Client: My target is a dual specificity phosphatase catalytic domain-containing protein from Gammaproteobacteria: MKKLIILLTLLTLVTAQAQQAKKQLVPVKRIPYTQKLFQHDNVYIGPQPSYVDFATIKNAGITKVINMRTPEEMKELRFYEDYLLEKAGIQYSLIPIGGKDHKYSPAKLEEFAKQMDSADGKVLLHCRSGHRASQLWAAYLVKYKGKTPDEALAMVADMGWWPMPMEALLDKKLHVSIEE

My starting design is this 94-residue minibinder: MEKVIELVEEVVEQYEQMFEEIKVIISESEKYITLALSLKIMGVKTDRTVTFPKEIADSPKLRSIVYDKLDDKLDDYLLKMASNYKNGKVTFVE

The two are predicted to dock like this:
Amino acid sequence: MKKLIILLTLLTLVTAQAQQAKKQLVPVKRIPYTQKLFQHDNVYIGPQPSYVDFATIKNAGITKVINMRTPEEMKELRFYEDYLLEKAGIQYSLIPIGGKDHKYSPAKLEEFAKQMDSADGKVLLHCRSGHRASQLWAAYLVKYKGKTPDEALAMVADMGWWPMPMEALLDKKLHVSIEE
Amino acid sequence: MEKVIELVEEVVEQYEQMFEEIKVIISESEKYITLALSLKIMGVKTDRTVTFPKEIADSPKLRSIVYDKLDDKLDDYLLKMASNYKNGKVTFVE
């Protein structure tokens, strides 16, 4: 009896270790966001909210939004995102990323980390499509949350992954190997 | 035509840090504006083409048309390249 219990426990531990290598970012289905939204714990990542999505953001209990779009990009909207979020009692931060005036950099990652660390609950990270936001969050996990580059990039793999933004955000070179 | 060029360059510039190389050649025919994109990432070079009817140059929605079309093309390519990393391993060089 005791030997069988020990053997089953060892088998369970090996299975649990194998499952830890799997991705942890999952699509959200229970929130009626107009486009695909991903979640890990209190972090939500997705594309630019449409006008109707701001009610959804509030109803989901999101208390902070961090936007990585540039001011130039935001001019195309027919609404003021900061105003809508302020009226809903939701914190808003703009951390522009992209192009010569808003390059990926260690300073941008530090700014992002301050906004993430001041978040007090559920946070939405977005840009136009979610890709810039996912890259920033992956680099944040590496620098501040003890993840390896491999672990962090696995968490965002379904949103697309590139080594170049993480290298720029961390000011460190990455080596990538692809198994066949 | 000048506004189309400016918007195309604006979008391409936002993707510069995602590619080893991203270049665009803009050409015009009787009916179309054609963008020839030369892309390189992880040592792999590829070419992509995007076309617009010339009438978009007069559209009040020109910015969103250019952004949506280019973002879709570039994001689709990046997602395809990223699939190679799902089974890969990533470490610091140091």

How does it sit?

Consultant: The binder's first and third helices lie across target Glu73, Tyr104, Arg128 and Trp162, while its last strand pairs with the target's backbone from Lys173 to Ser177. All structures and outcomes here are computed, not measured, with each edit's effect inferred from the predicted interface. Each variant is compared with the parent sequence, the best design so far.

Client: Does Gln14→Asp/Arg63→Met/Asp68→Glu compromise binding?

Consultant: Yes, it is predicted to. In the parent, binder Gln14 rests against target Glu73 and Gly98, Arg63 grazes target Glu72 and Glu76, and Asp68 forms a salt bridge with target Arg128. The variant has no reliable placement, but adding an acid and removing a base near those glutamates may be unfavorable.

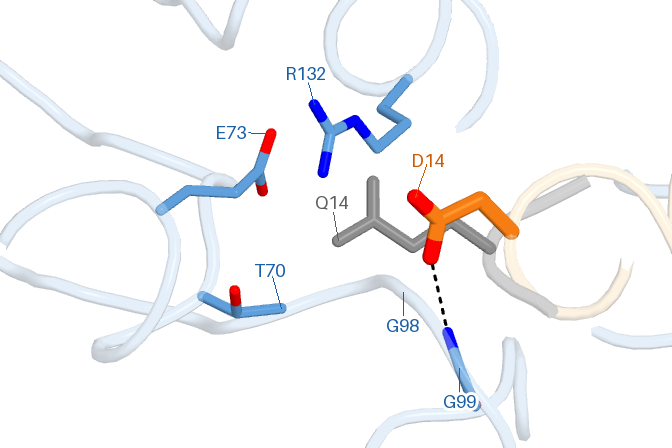
Gln14→Asp near target Glu73 and Gly98, with the old side chain gray, the new one orange and target residues blue. These views use one predicted model apiece and draw its polar contacts as dashes; some don't hold up in repeat predictions, and the text doesn't count them.

Client: True or false: Leu79→Asn/Lys89→Arg would outperform the parent.

Consultant: False, the predictions tie. Binder position 79 trades packing on target His131 for a hydrogen bond. Position 89 holds target Ser177 through the backbone, which either side chain allows. The parent stays.

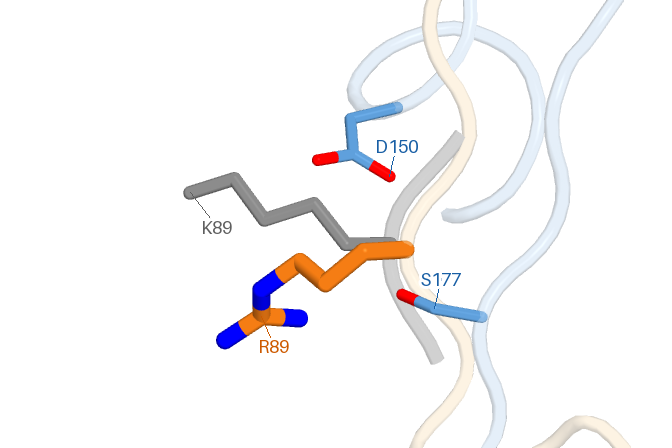
Lys89→Arg near target Asp150 and Ser177.

Client: Is Ala82→Ser/Thr91→Lys worth synthesizing for tighter binding?

Consultant: Likely yes: the predicted gain is large, and this becomes the parent sequence. Binder residue 82, still small, keeps target Gly160 and exchanges Trp161 for Trp162. Lys91 retains threonine's backbone bond to target His175 and adds packing against it, plausibly through its longer side chain. Neither edit can take sole credit.

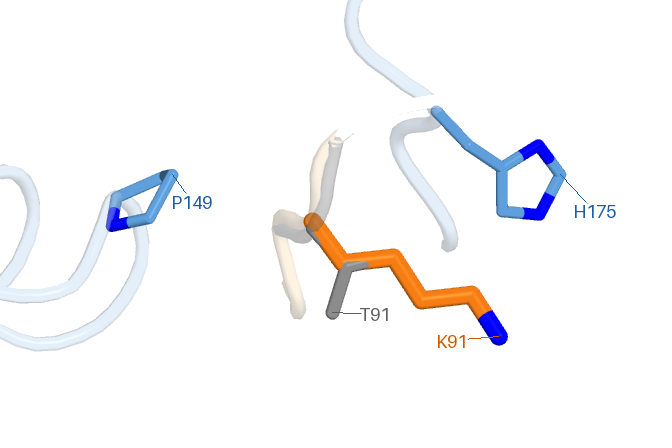
Thr91→Lys near target Pro149 and His175.

Client: Tighter or looser after Glu10→Phe/Arg63→Asn/Phe92→Trp?

Consultant: Much looser, as modelled. Binder residue 10 still touches target Glu72, and Asn63 adds a hydrogen bond to target Glu76. Trp92 occupies phenylalanine's pocket, formed by target Val142, Pro149, Leu170, Lys172 and Leu174. The larger ring may fit poorly, but the contacts don't explain the drop.

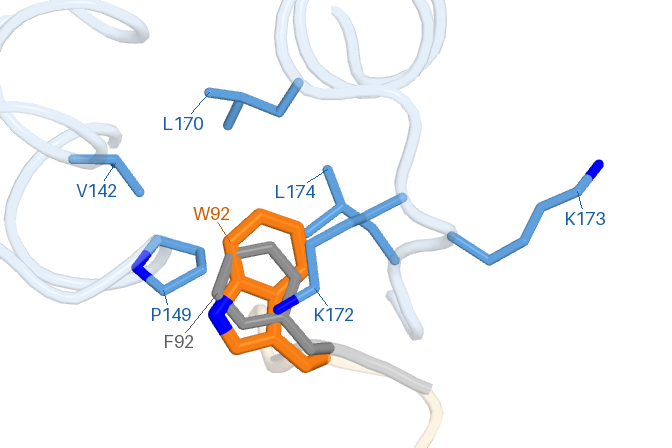
Phe92→Trp among target Val142, Pro149, Leu170 and Leu174.

Client: Does Met18→Trp/Phe19→Leu/Tyr85→Pro compromise binding?

Consultant: Yes, severely in the prediction, which finds no dependable pose. In the parent, binder Met18 contacts target Tyr104, Trp162 and Pro165, Phe19 skims target Met164, and Tyr85 covers a hydrophobic patch including target Trp161 and Val176. Proline removes that ring and could disrupt the binder's third helix, making it a suspect.

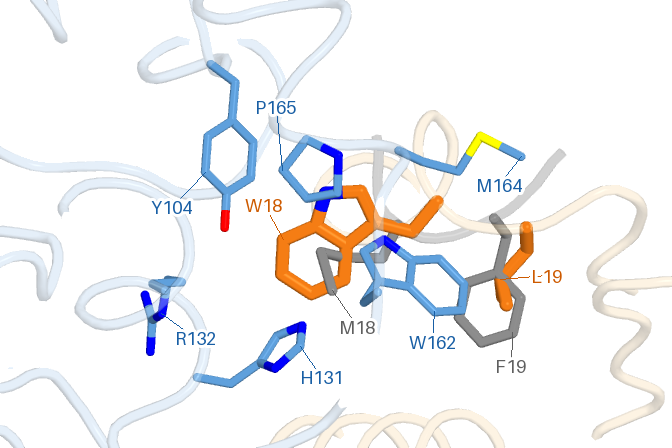
Met18→Trp/Phe19→Leu near target Tyr104, Trp162 and Met164.

Client: True or false: Met18→Leu/Lys91→Thr would outperform the parent.

Consultant: False, it is expected to underperform. Binder Leu18 keeps target Tyr104 and Pro165 but exchanges Trp162 for Met164. Thr91 keeps the backbone bond to target His175 but gives up the packing. Either loss could matter.

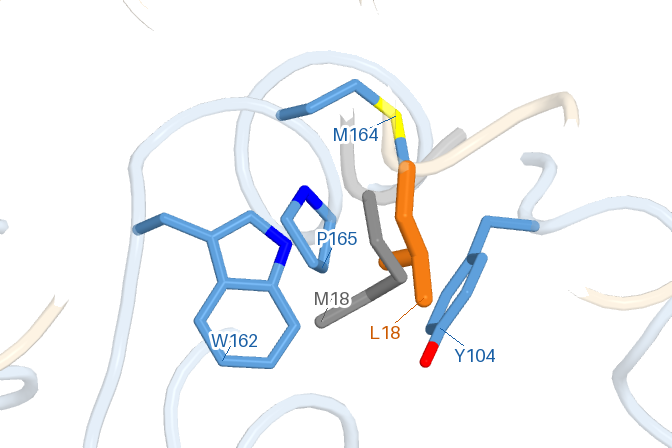
Met18→Leu near target Tyr104, Trp162, Met164 and Pro165.

Client: Is Met18→Asp/Lys61→Arg/Asp68→Asn worth synthesizing?

Consultant: Likely yes; predicted binding improves, so it becomes the parent. Binder Asp18 leaves target Tyr104 and Pro165 but stays against Trp162 and adds a hydrogen bond, plausibly to the ring NH. Arg61 approaches the similarly charged target Arg78, where lysine had no steady contact, and residue 68 only brushes target Arg128 before and after. Asp18 offers the clearest explanation, though it isn't isolated.

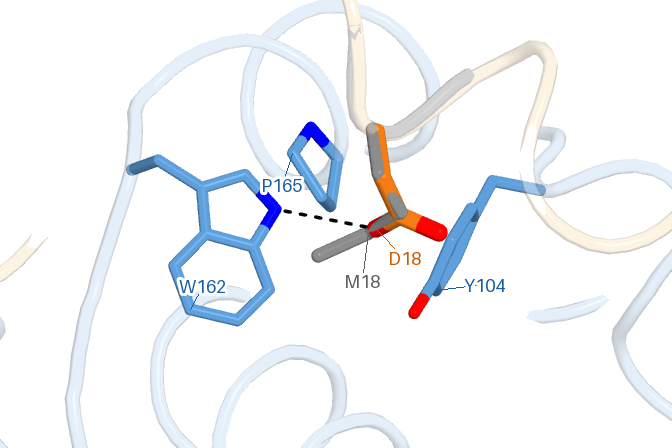
Met18→Asp near target Tyr104, Trp162 and Pro165.

Client: Tighter or looser after Glu13→His/Arg63→His/Val90→Arg?

Consultant: Looser, by prediction. Binder residue 13 remains marginal near target Gly99, while His63 loses arginine's hydrogen bond to the backbone of target Glu72. Val90 nestles among target Pro149, Leu153, Trp161, Leu174 and Val176; arginine loses Pro149, Leu174 and a backbone bond to target Asp150. A long, charged side chain probably suits this greasy site poorly.

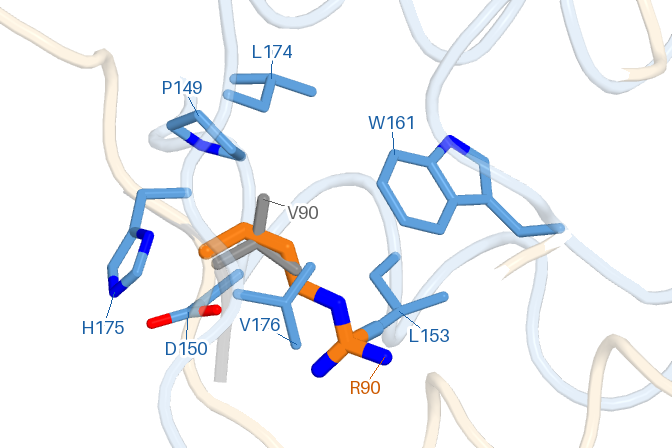
Val90→Arg near target Pro149, Leu153, Trp161 and Val176.

Client: Does Glu10→Ile/Phe92→Asn compromise binding?

Consultant: Yes, the computed loss is large. Binder residue 10 loses touch with target Glu72. Asn92 abandons phenylalanine's pocket and only grazes target His175 and Val176. A small polar amide seems a poor substitute for a ring among nonpolar side chains.

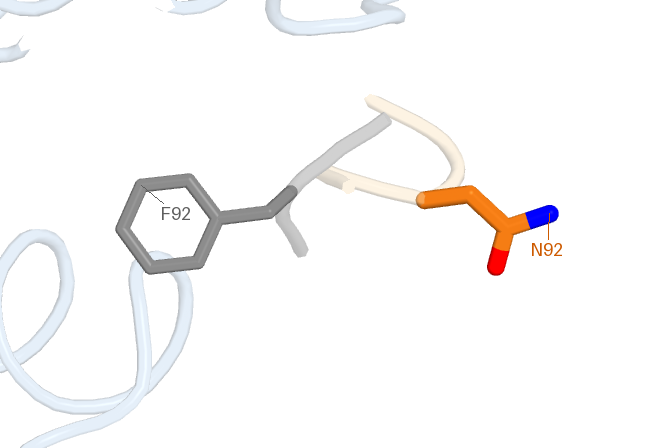
Phe92→Asn, with the old binder laid onto the new pose and no target residue close enough to draw.

Client: True or false: Glu10→Met/Phe92→Leu would outperform the parent.

Consultant: False, it is predicted to fall far short. Binder Met10 also loses target Glu72, and the pose shifts. Of the pocket, Leu92 reaches only target Pro149 and Leu174. Hydrophobicity alone appears insufficient, although the edit at 10 may contribute.

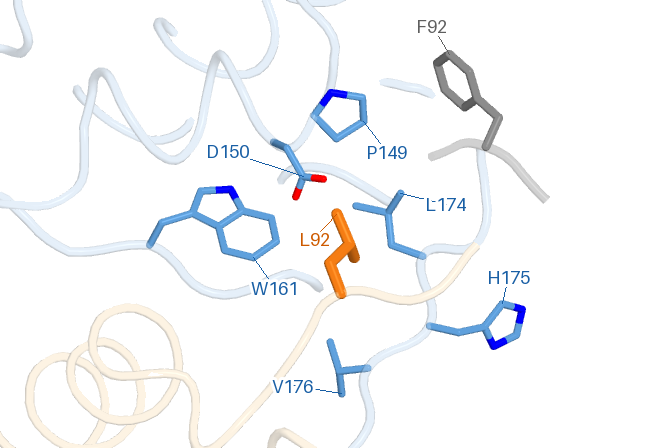
Phe92→Leu near target Pro149 and Leu174, with the old binder laid onto the new pose.

Client: Is Glu6→Lys/Ile25→Val/Asp71→Gly worth synthesizing?

Consultant: Likely yes; modelled binding improves, making this the parent. Binder positions 6 and 25 have no steady target contact either way. Asp71 forms a salt bridge with target Arg128 but sits near the acidic target Glu73; glycine instead bonds to Arg128 through its backbone. Relieving that repulsion may outweigh the lost bridge, though the other edits could help indirectly.

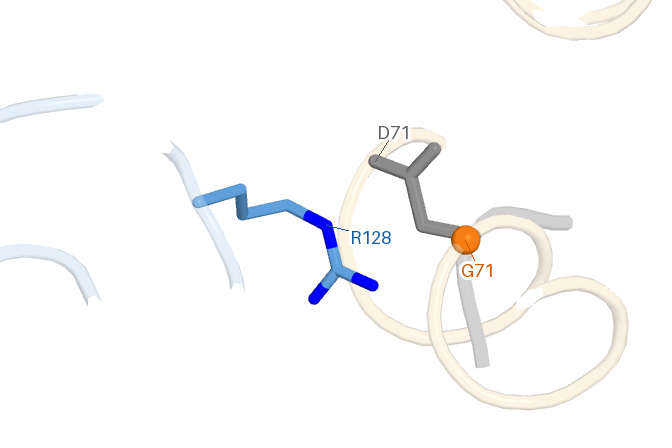
Asp71→Gly beside target Arg128.

Client: Tighter or looser after Tyr15→Lys/Arg61→Thr?

Consultant: Much looser, the prediction says. Binder Tyr15 only skims target Arg128, whereas lysine brings positive charge near target Arg132. Thr61 loses arginine's hydrogen bond to the backbone of target Glu76 and most of its contact with target Arg78. Both the repulsion and the shorter reach could hurt.

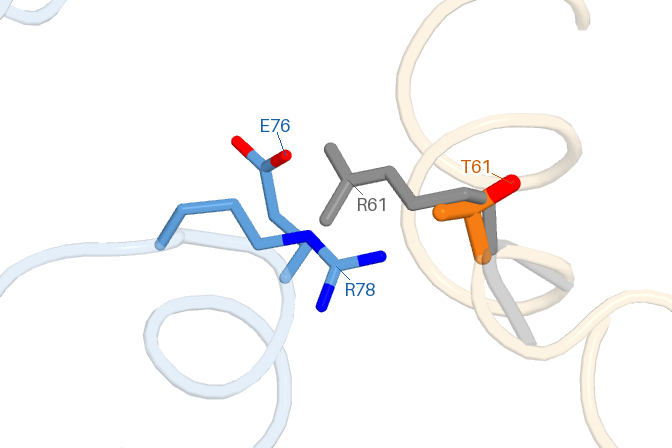
Arg61→Thr near target Glu76 and Arg78.

Client: Does Asp18→Tyr/Ile41→Tyr compromise binding?

Consultant: No, it is predicted to match the parent, which stays. Binder Tyr18 moves its hydrogen bond from target Trp162 to Tyr104 and packs against both, plus Pro165. Tyr41 keeps target Trp162 but loses Met164. Gains and losses may cancel.

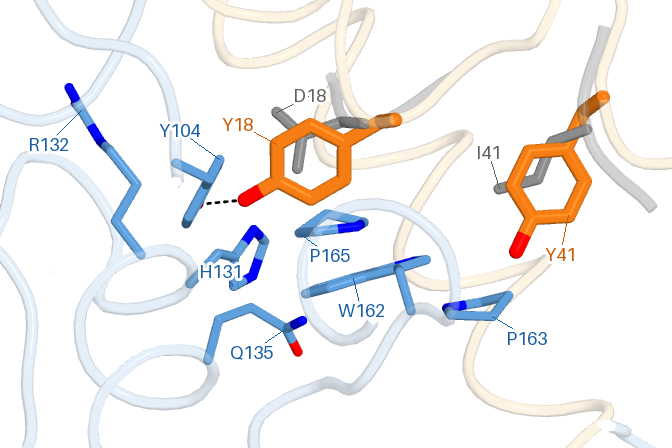
Asp18→Tyr/Ile41→Tyr near target Tyr104, Trp162 and Pro165.

Client: True or false: Gly71→Ser/Ser82→Ala/Lys91→Thr would outperform the parent.

Consultant: False, its computed binding is far weaker. Binder Ser71 loses the backbone bond to target Arg128, and Thr91 again loses packing on target His175. Ala82 touches target Gly160, Trp161 and Trp162 just as serine does, so the contacts say little about that edit.

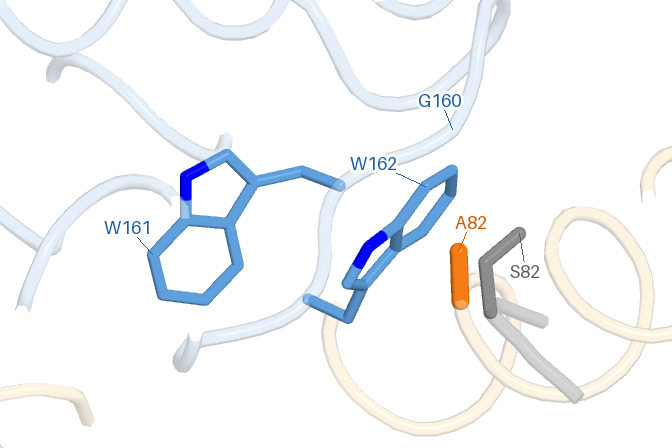
Ser82→Ala beside target Gly160, Trp161 and Trp162.

Client: Is Gln14→Lys/Phe92→Ile/Val93→Asn worth synthesizing?

Consultant: No, it is predicted to bind far worse. Binder Lys14 touches target Glu73 but lacks glutamine's hydrogen bond. Ile92 keeps only target Leu174 from the pocket, and Asn93 loses valine's backbone pairing with target Lys173. The end of the strand appears to loosen.

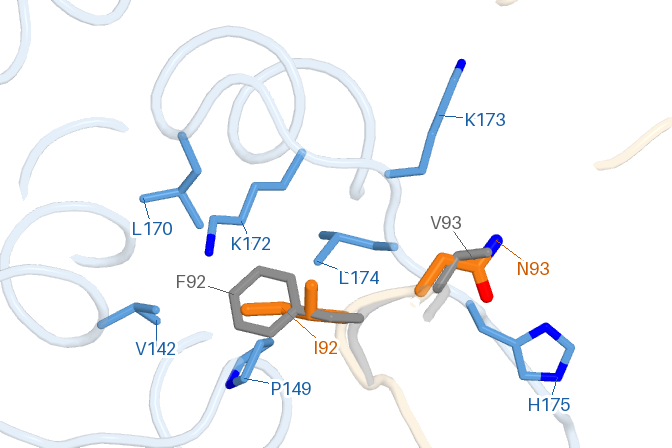
Phe92→Ile/Val93→Asn near target Val142, Pro149, Lys173 and Leu174.

Client: Which design is best overall?

Consultant: The one carrying Glu6→Lys/Met18→Asp/Ile25→Val/Lys61→Arg/Asp68→Asn/Asp71→Gly/Ala82→Ser/Thr91→Lys. It has a confidently modelled interface and is predicted to bind far better than the start.

Its sequence is: MEKVIKLVEEVVEQYEQDFEEIKVVISESEKYITLALSLKIMGVKTDRTVTFPKEIADSPRLRSIVYNKLGDKLDDYLLKMSSNYKNGKVKFVE

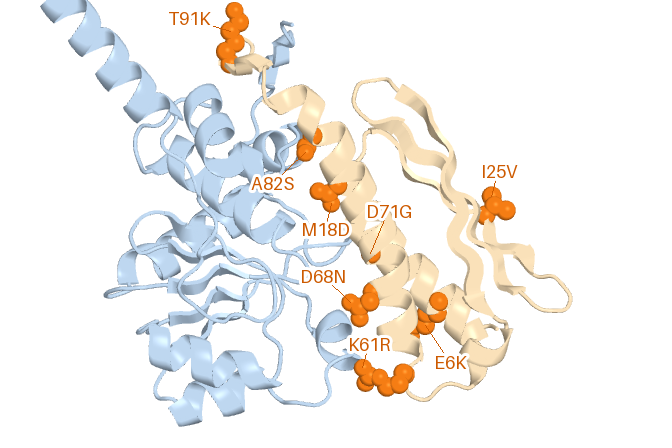
The final complex, target pale blue and binder pale orange, with side chains that differ from the start as orange spheres.

Client: So what does this target want from a binder?

Consultant: The predictions favor a strand paired with target Lys173 to Ser177, with binder Val90 and Phe92 in hydrophobic sites, Lys91 against target His175, and Val93 at the end. Every variant replacing Phe92 fares far worse, though always with other edits.

Around target Trp161 and Trp162, they favor binder Tyr85's ring, a small Ser82, and a hydrogen-bonding aspartate or tyrosine at 18. Target Arg128 suits binder Gly71's backbone, with salt bridges from binder Asp72 and Asp75. The acidic stretch from target Glu72 to Glu76 suits hydrogen-bond donors: binder Gln14, Arg61 and Arg63.

With the caveat that no edit appears alone, the predictions argue against proline at binder position 85, a bulky charged residue at 90, acids facing target Glu73, and lysine facing target Arg132.